# Side-chain substitutions in an antibody Fv against a BrnT family toxin

The site on this BrnT family toxin from Cyanophyceae posed a mixed chemical problem. Aliphatic side chains on its strands lay beside charged helices and a loop of glutamates, arginine and phenylalanine, so a binder had to cover nonpolar surface without stranding the neighbouring charges. All structures and effects reported here were computed, and remain plausible but untested predictions.

Target sequence: MARSRFYLDRLKSTSNVHFPIEMKYQWDNNKATGNLRKHGIDFADAVSIFKDDLAITIFDERFEEERYVTIGIDALGRVLVVVYTVRGDEIRLISARKATRKEQQQYQEG

Starting Fv: VH: QVQLVQSGGGLVKPGGSLRLSCAASGFTSSSSLSSWIRQAPGKGLEWVSDISGRSGSTEYADFVKGRLTISRDNVKNSMYLHMNSLRVEDTAVYYCARLYEDYLVWGQGTLVTVSA VL: EIVMTQSPGTLSLSPGETATLSCRASQMDINELLAWYQQRRGQAPRLLIYGTSTRATDTPDRFRGSGSGTDFILTISRLEPEDFAVYYCQYLSLGLITFGQGTKLEIK

Computed backbone of the complex, before any changes:
């Protein structure tokens, strides 16, 4: 049975996720092309959310390689949900989409 | 080649107990999520419980909370479902599963029959 | 909580036809990891599609998955006798693993 209306309420939020100053961004080009077609979000634009000091970051430990989810505002003023992994100083994007209205409310209240 | 092999199961009276086992092989990491899923005769698939290989954090479906306990032995790369206070409605085939990449790998299933 | 609703409950078709099976999530989740399983009578579920559209290794190419957001489709072209089975969608939510209730594909 469900524990909450929003999955963000069910996962630990970790505001202590700190990336090294010089993070590098990368992605699979086929996934980037597919993400742009599916969600209308260019990965190159989406990385600007990592400059959002108010972003909410959670992680999903259930995968062999931990996945991070950041909900934040990009340079274009869009609230995005970005899924990624981290290895050393590299952030590897998996998907990026606009936040739903409920997710935007969570971000604004948060 | 990743594989899950199940054991345990059988016939038990209401109120009884069983332990189901699931042994993993071929996985490169023991850190991913492990799950139990069941299917009662003629019914659909129903999630039962999860355990994280990384944190040991557990989750349970409401219908089994308090009666079933999931556990894991990372050294043996195995997991278990400890079943207590069994009811007739717990009769089902129980599957173990483990998250691998973006999908679940399933065991072969183990029948648990609870009848007076 | 995310509820997965499959439609139709039962689909009656003949070999050679095309089946379209629907799976709807009650709300969008971050991961959108949608899988489809086939279960023939007396057998364990078999993974057909994961990640919405990626076929598992042994899945024939007549099985195609699509969709996004909350609406997902499994299309089975040129139905063969072994395709008449029950199909389940499964969503890997950040909170919980959730199954749809199943669609039975039966021979007309």
């Amino acid at each position: 049975m469900a524990r909450s209306r929003f999955y963000l309420d069910r996962l630990k939020s970790t505001s202590n996720v700190h990336f090294p100053i010089e993070m590098k961004y990368q992605w699979d080009n086929n996934k980037a092309t597919g993400n742009l077609r599916k969600h209308g979000i260019d990965f190159a634009d989406a990385v600007s959310i990592f400059k959002d000091d108010l972003a909410i970051t959670i992680f999903d430990e259930r995968f062999e390689e931990e996945r991070y989810v950041t909900i934040g505002i990009d340079a274009l003023g869009r609230v995005l949900v970005v899924v990624y992994t981290v290895r050393g100083d590299e952030i590897r994007l998996i998907s990026a989409r606009k936040a739903t209205r409920k997710e935007q409310q969570q971000y604004q209240e948060g | 080649q990743v594989q899950l092999v199940q054991s345990g199961g059988g016939l038990v009276k209401p109120g009884g107990s069983l332990r189901l086992s699931c042994a993993a092989s071929g996985f490169t990491s023991s850190s991913s999520l492990s799950s139990w899923i069941r299917q009662a005769p003629g019914k659909g698939l129903e999630w039962v419980s999860d355990i994280s290989g990384r944190s040991g954090s557990t989750e349970y479906a409401d219908f089994v909370k308090g009666r079933l306990t999931i556990s894991r032995d990372n050294v043996k790369n195995s997991m278990y479902l400890h079943m207590n206070s069994l009811r007739v409605e717990d009769t089902a085939v129980y599957y173990c599963a483990r998250l691998y990449e973006d999908y679940l790998v399933w065991g072969q299933g183990t029948l648990v029959t609870v009848s007076a | 909580e995310i509820v997965m609703t499959q439609s139709p409950g039962t689909l009656s078709l003949s070999p050679g036809e095309t089946a379209t099976l629907s799976c709807r999530a009650s709300q969008m989740d971050i991961n959108e990891l949608l899988a489809w399983y086939q279960q023939r009578r007396g057998q364990a579920p078999r993974l057909l599609i994961y990640g919405t559209s990626t076929r598992a290794t042994d899945t024939p190419d007549r099985f195609r998955g699509s969709g996004s957001g909350t609406d997902f489709i499994l299309t089975i072209s040129r139905l063969e006798p072994e395709d008449f089975a029950v199909y389940y969608c499964q969503y890997l939510s950040l909170g919980l693993i959730t199954f749809g209730q199943g669609t039975k594909l039966e021979i007309k």

Residues were numbered sequentially along each chain, without an antibody numbering scheme. Those marked VH or VL belonged to the binder, and all others to the target. Each mutant was compared with the template, the best design up to that point, which changed only where stated.

## VL L94Y

VL L94, in CDR-L3, packed against Y7 and D60. With tyrosine there, the modelled interaction was about as strong as before. The ring added contacts with R10 and I58, and the residue hydrogen-bonded to R10, R62 and the F59 backbone. VH S52 and VH R54 lost contact with E61, which may have offset these gains.

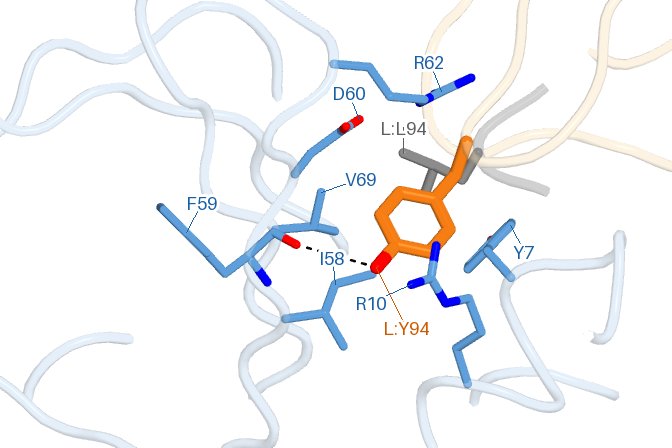
VL L94Y is shown near Y7, R10, I58 and D60, with the old side chain gray, the new one orange and target residues blue. Throughout, dashed lines are the polar contacts of just the one model drawn; the discussion ignores those that don't recur across predictions.

## VL G95E

The adjacent VL G95 only grazed R62. Glutamate left the modelled interaction essentially unchanged. It lay against R5 and R10 but formed no salt bridge, so proximity to opposite charges apparently offered little.

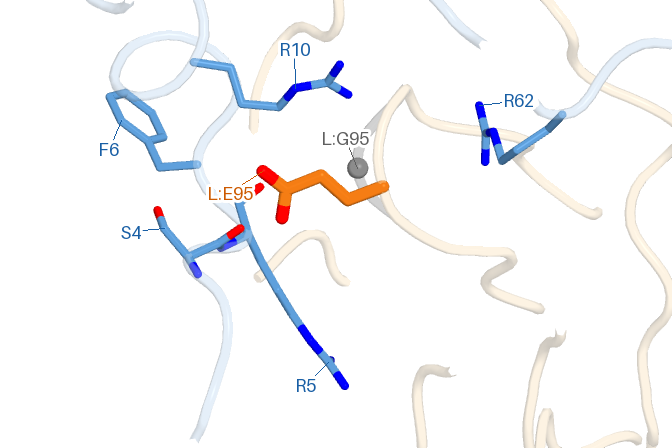
VL G95E is shown with R5, R10 and R62.

## VL N31Y

In CDR-L1, VL N31 hydrogen-bonded to D60. The modelled interaction became stronger with tyrosine, and this mutant became the template. VL Y31 retained a hydrogen bond to D60 while packing against D60, F63, V69 and V83. The gain probably came from covering nonpolar surface without giving up the polar partner.

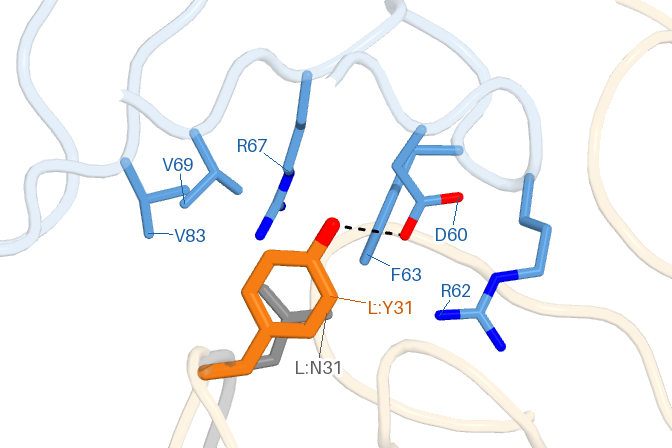
VL N31Y is shown among D60, F63, V69 and V83.

## VH D102Y

VH D102, in CDR-H3, formed a salt bridge with R67. Substituting tyrosine weakened the modelled interaction. A hydrogen bond to R67 remained, but a neutral side chain was probably a poor replacement for the carboxylate. VH S31 also lost its bond to the E64 backbone.

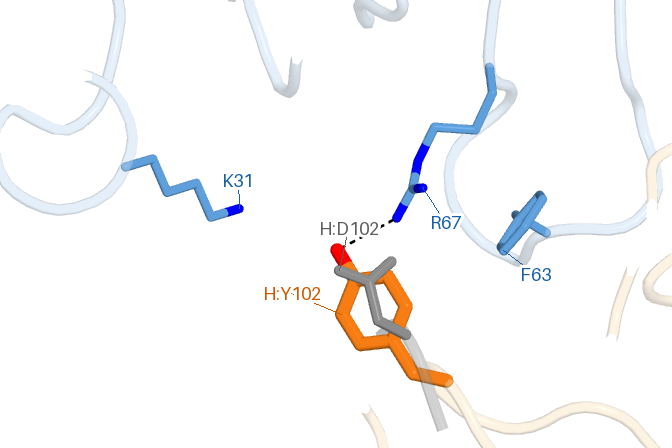
VH D102Y is shown beside F63 and R67.

## VH L99I

In the same loop, VH L99 rested on R62 and F63. Its isomer isoleucine made no appreciable difference to the modelled interaction. VH I99 packed only on F63, suggesting that a similarly sized aliphatic residue could do without the R62 contact.

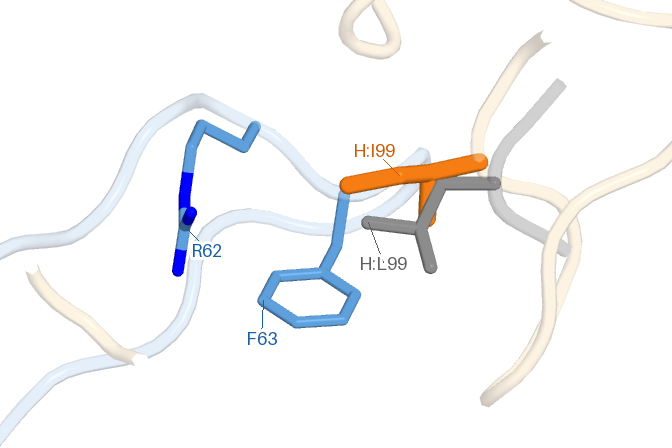
VH L99I is shown with R62 and F63.

## VL S93K

VL S93, in CDR-L3, used its backbone to hydrogen-bond to R62. The modelled interaction held level with lysine. VL K93 had no persistent target contact, and VL L94 lost a backbone bond to R10. The contacts did not explain why these losses cost so little.

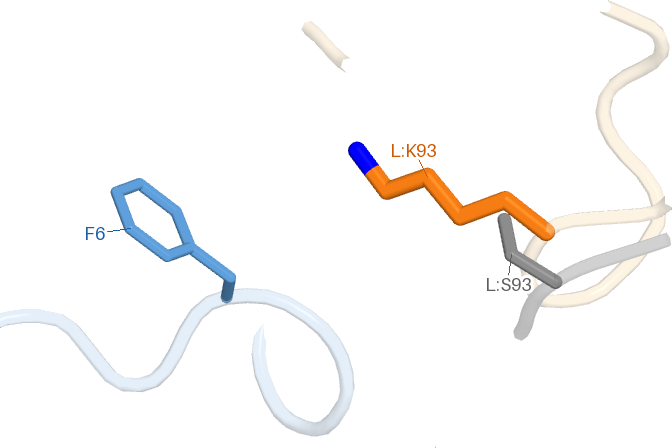
VL S93K is shown near F6.

## VH S29L

VH S29, in CDR-H1, made only marginal contact with E64. Leucine neither strengthened nor weakened the modelled interaction noticeably. It found no lasting partner, so its added nonpolar surface probably went unused.

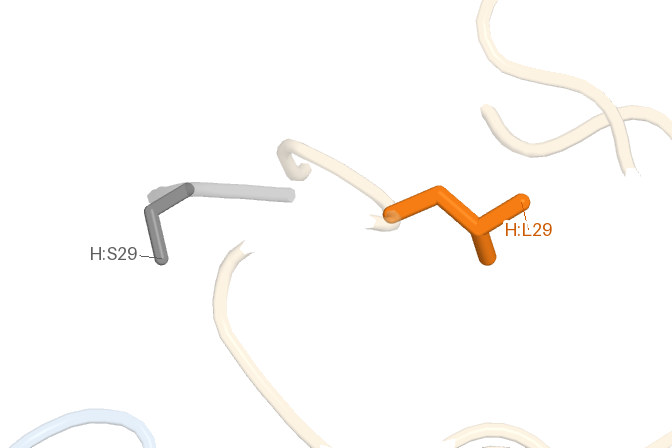
VH S29L is shown with the old binder overlaid on the new pose and no target residue close enough to draw.

## VL I30Y

VL I30, in CDR-L1, packed against Y7, V69 and V81, and its backbone bonded to R97. Tyrosine gave a stronger modelled interaction and was carried forward in the template. VL Y30 gave up the Y7 and R97 contacts but covered I58, V69, I71, V81 and E103 and hydrogen-bonded to Q106. VL Q27 also gained a bond to K102. A ring with a polar tip appeared to suit this nonpolar patch and its polar helical rim.

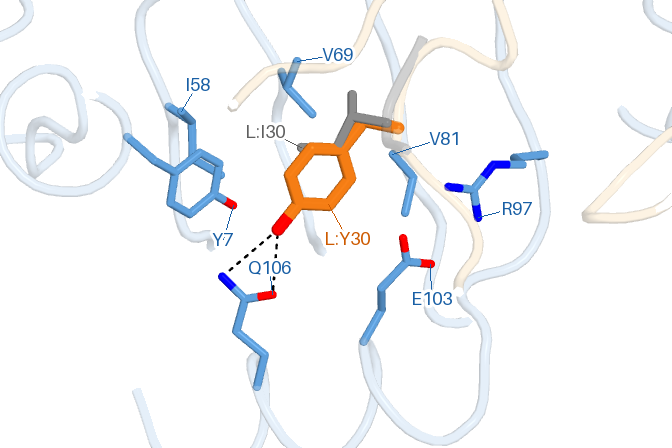
VL I30Y is shown with I58, V69, V81, E103 and Q106.

## VL Y30R

The newly installed VL Y30, spanning the strand patch and reaching Q106, was next replaced by arginine. The modelled interaction got weaker. VL R30 still touched I58, V69 and V81, but the I71, E103 and Q106 contacts disappeared, as did the VL Q27 bond to K102. A flexible, charged side chain probably fitted this nonpolar surface less well.

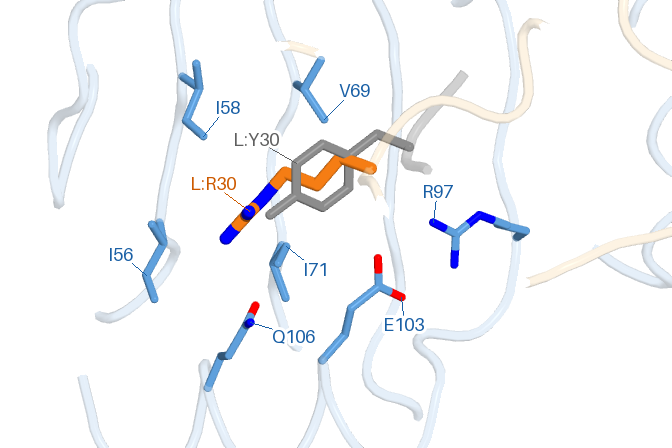
VL Y30R is shown with I58, V69, I71, E103 and Q106.

## VH S52T

VH S52, in CDR-H2, hydrogen-bonded to E61. With threonine, the modelled interaction stayed much the same. The bond survived and some packing on E61 was added, suggesting that either small hydroxyl residue could serve.

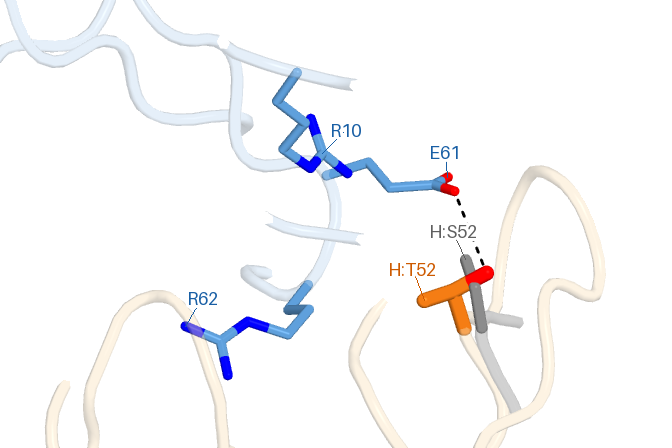
VH S52T is shown near R10, E61 and R62.

## VH S32G + VH S57K + VL L94I

VH S32 in CDR-H1 packed on E64, VH S57 in CDR-H2 skimmed R10 and E61, and VL L94 contacted Y7, I58 and D60. Together the substitutions strengthened the modelled interaction, and all were kept in the template.

VH G32 had little target contact, while VH K57 formed a salt bridge with D9. VL I94 packed on R10, I58 and D60 and bonded to R10 through its backbone. Further backbone bonds joined VL G67 to K38 and VL G95 to R62. The charge pair and the new backbone bonds were plausible contributors, but no substitution could be credited individually.

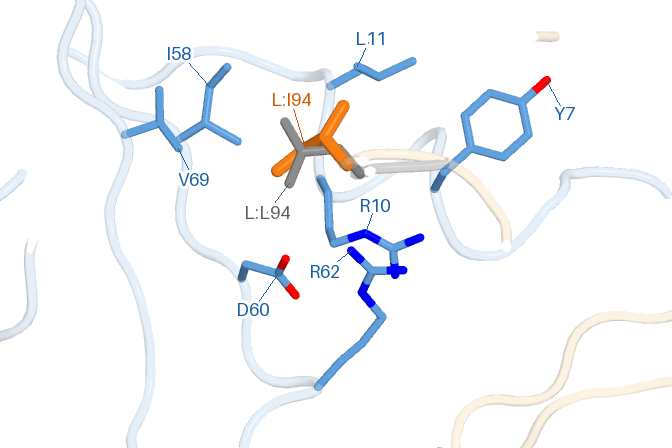
VL L94I is shown with Y7, R10, I58 and D60.

## VH S55Y + VH L99V + VH E101Y

VH S55, in CDR-H2, hydrogen-bonded to E61 through both backbone and side chain. In CDR-H3, VH L99 packed on R62 and F63, and VH E101 lay at the fringe of F63 and R67. The modelled interaction was much weaker in this mutant.

VH Y55 exchanged the E61 bonds for packing on F59 and E61 and a bond to E66. VH V99 touched only F63, and VH Y101 remained peripheral. The VL backbone bonds to K38 and from VL I94 to R10 were also lost. Losing the E61 bonds may have mattered, although the substitutions were not tested separately.

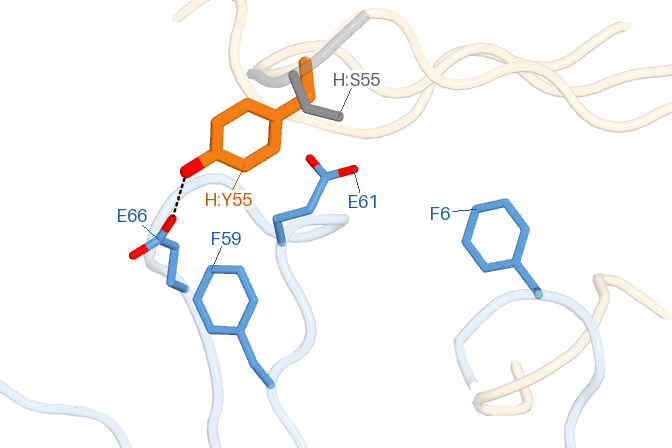
VH S55Y is shown with F59, E61 and E66.

## VL Y31N

VL Y31 bonded to D60 and packed on F63, V69 and V83. Restoring the original asparagine made the modelled interaction far weaker. VL N31 scarcely reached the target, VL Y30 left I58 and I71 for Y7 and D60, and VH K57 lost D9. The ring at VL 31 thus appeared both to cover nonpolar surface and to hold its neighbour in place.

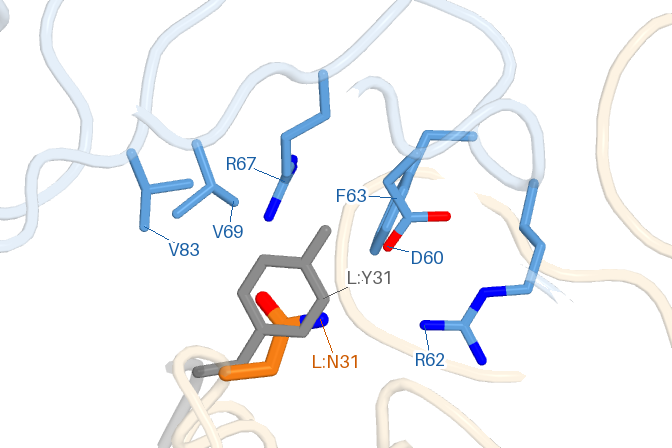
VL Y31N is shown among D60, F63, V69 and V83.

## VH L99F

VH L99, still lying against R62 and F63, was changed to phenylalanine. A large drop in the modelled interaction followed. VH F99 packed only on F63, but so had the tolerated isoleucine, making the lost R62 contact an insufficient explanation. The bulkier ring may have shifted the Fv, since VH K57 lost its salt bridge and VL I94 lost its R10 bond and D60 packing.

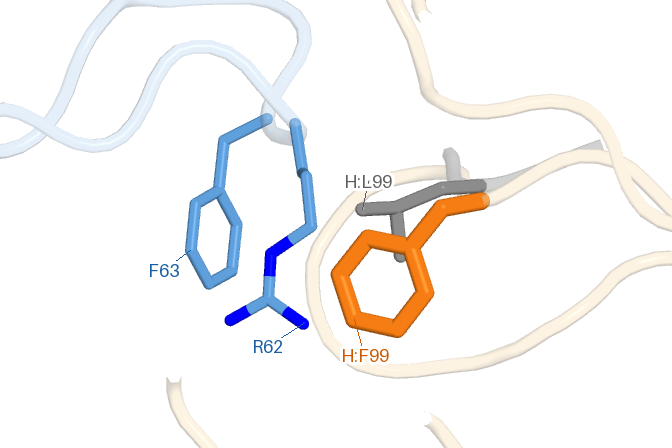
VH L99F is shown with R62 and F63.

## VH S29N + VL D29L + VL Y30W

In this template VH S29 packed on E64, the backbone of VL D29 in CDR-L1 bonded to R97, and VL Y30 linked the strand patch to Q106. The combination weakened the modelled interaction sharply.

VH N29 and VL L29 preserved their predecessors' contacts. VL W30 retained I58, V69 and V81, reached Y7 and L8 and bonded to E103, but lost I71 and Q106. Elsewhere, VH E59 paired with R10 while VH K57 lost D9. The larger indole may have disturbed the fit, though its effect was not isolated.

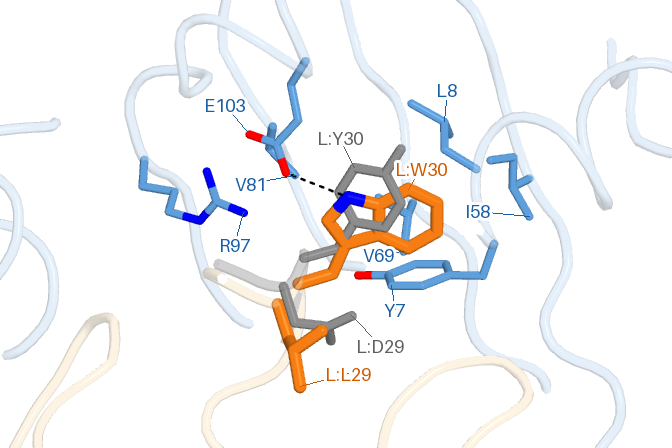
VL Y30W and VL D29L are shown with Y7, L8, I58, V69, V81, R97 and E103.

## VH D102L

VH D102, the salt-bridge partner of R67, was replaced by leucine. The modelled interaction became much weaker. VH L102 hardly contacted F63 or R67, and the backbone bonds of VL G67 to K38 and VL G95 to R62 were lost. As with tyrosine, removal of the negative charge was the likely cause.

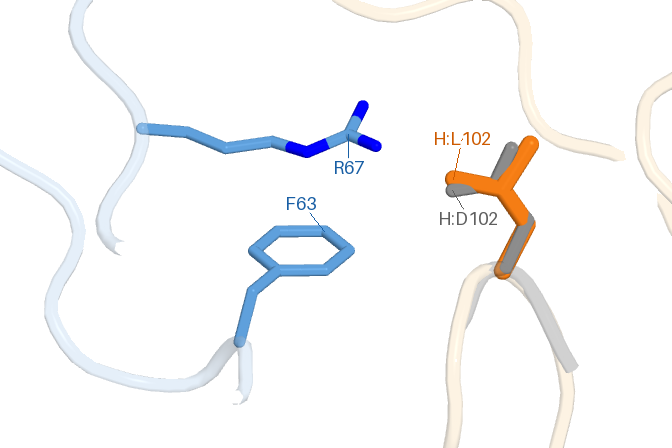
VH D102L is shown beside F63 and R67.

## Final design and preferences of the site

The best design carried VH S32G + VH S57K + VL I30Y + VL N31Y + VL L94I. Its modelled interaction was far stronger than that of the starting Fv, and its interface was predicted with confidence.

Final Fv: VH: QVQLVQSGGGLVKPGGSLRLSCAASGFTSSSGLSSWIRQAPGKGLEWVSDISGRSGKTEYADFVKGRLTISRDNVKNSMYLHMNSLRVEDTAVYYCARLYEDYLVWGQGTLVTVSA VL: EIVMTQSPGTLSLSPGETATLSCRASQMDYYELLAWYQQRRGQAPRLLIYGTSTRATDTPDRFRGSGSGTDFILTISRLEPEDFAVYYCQYLSIGLITFGQGTKLEIK

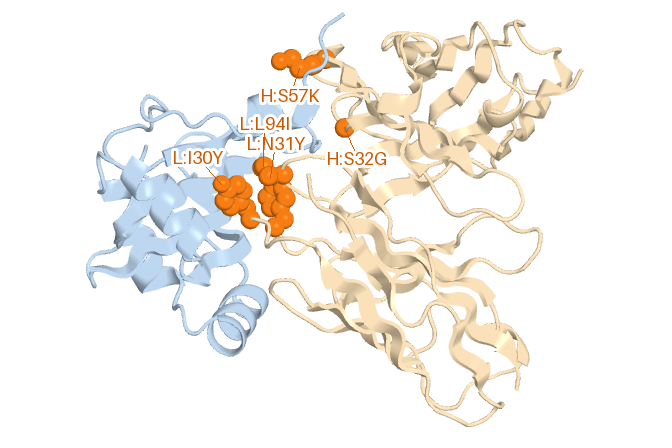
The final complex is shown with the target pale blue, the binder pale orange and side chains differing from the start as orange spheres.

The predictions favored tyrosine at both VL 30 and VL 31, where rings covered I58, F63, V69, I71, V81 and V83 while bonding to Q106 and D60. They also favored aspartate at VH 102 opposite R67, and leucine or isoleucine at VH 99 against F63. Serine or threonine served at VH 52, which held E61 along with VH S55, while VH R54 paired with E66. Lysine at VH 57 and isoleucine at VL 94 were supported only jointly with glycine at VH 32.

The predictions disfavored arginine at VL 30, asparagine at VL 31, phenylalanine at VH 99 and the neutral replacements of VH D102. Tyrosine at VH 55 and tryptophan at VL 30 were suspect, but were tested only in combinations. Larger side chains at VH 29, VL 93 and VL 95 brought no predicted gain. Overall, the models favored polar-tipped rings on the nonpolar strands and matched charges and hydrogen bonds around them.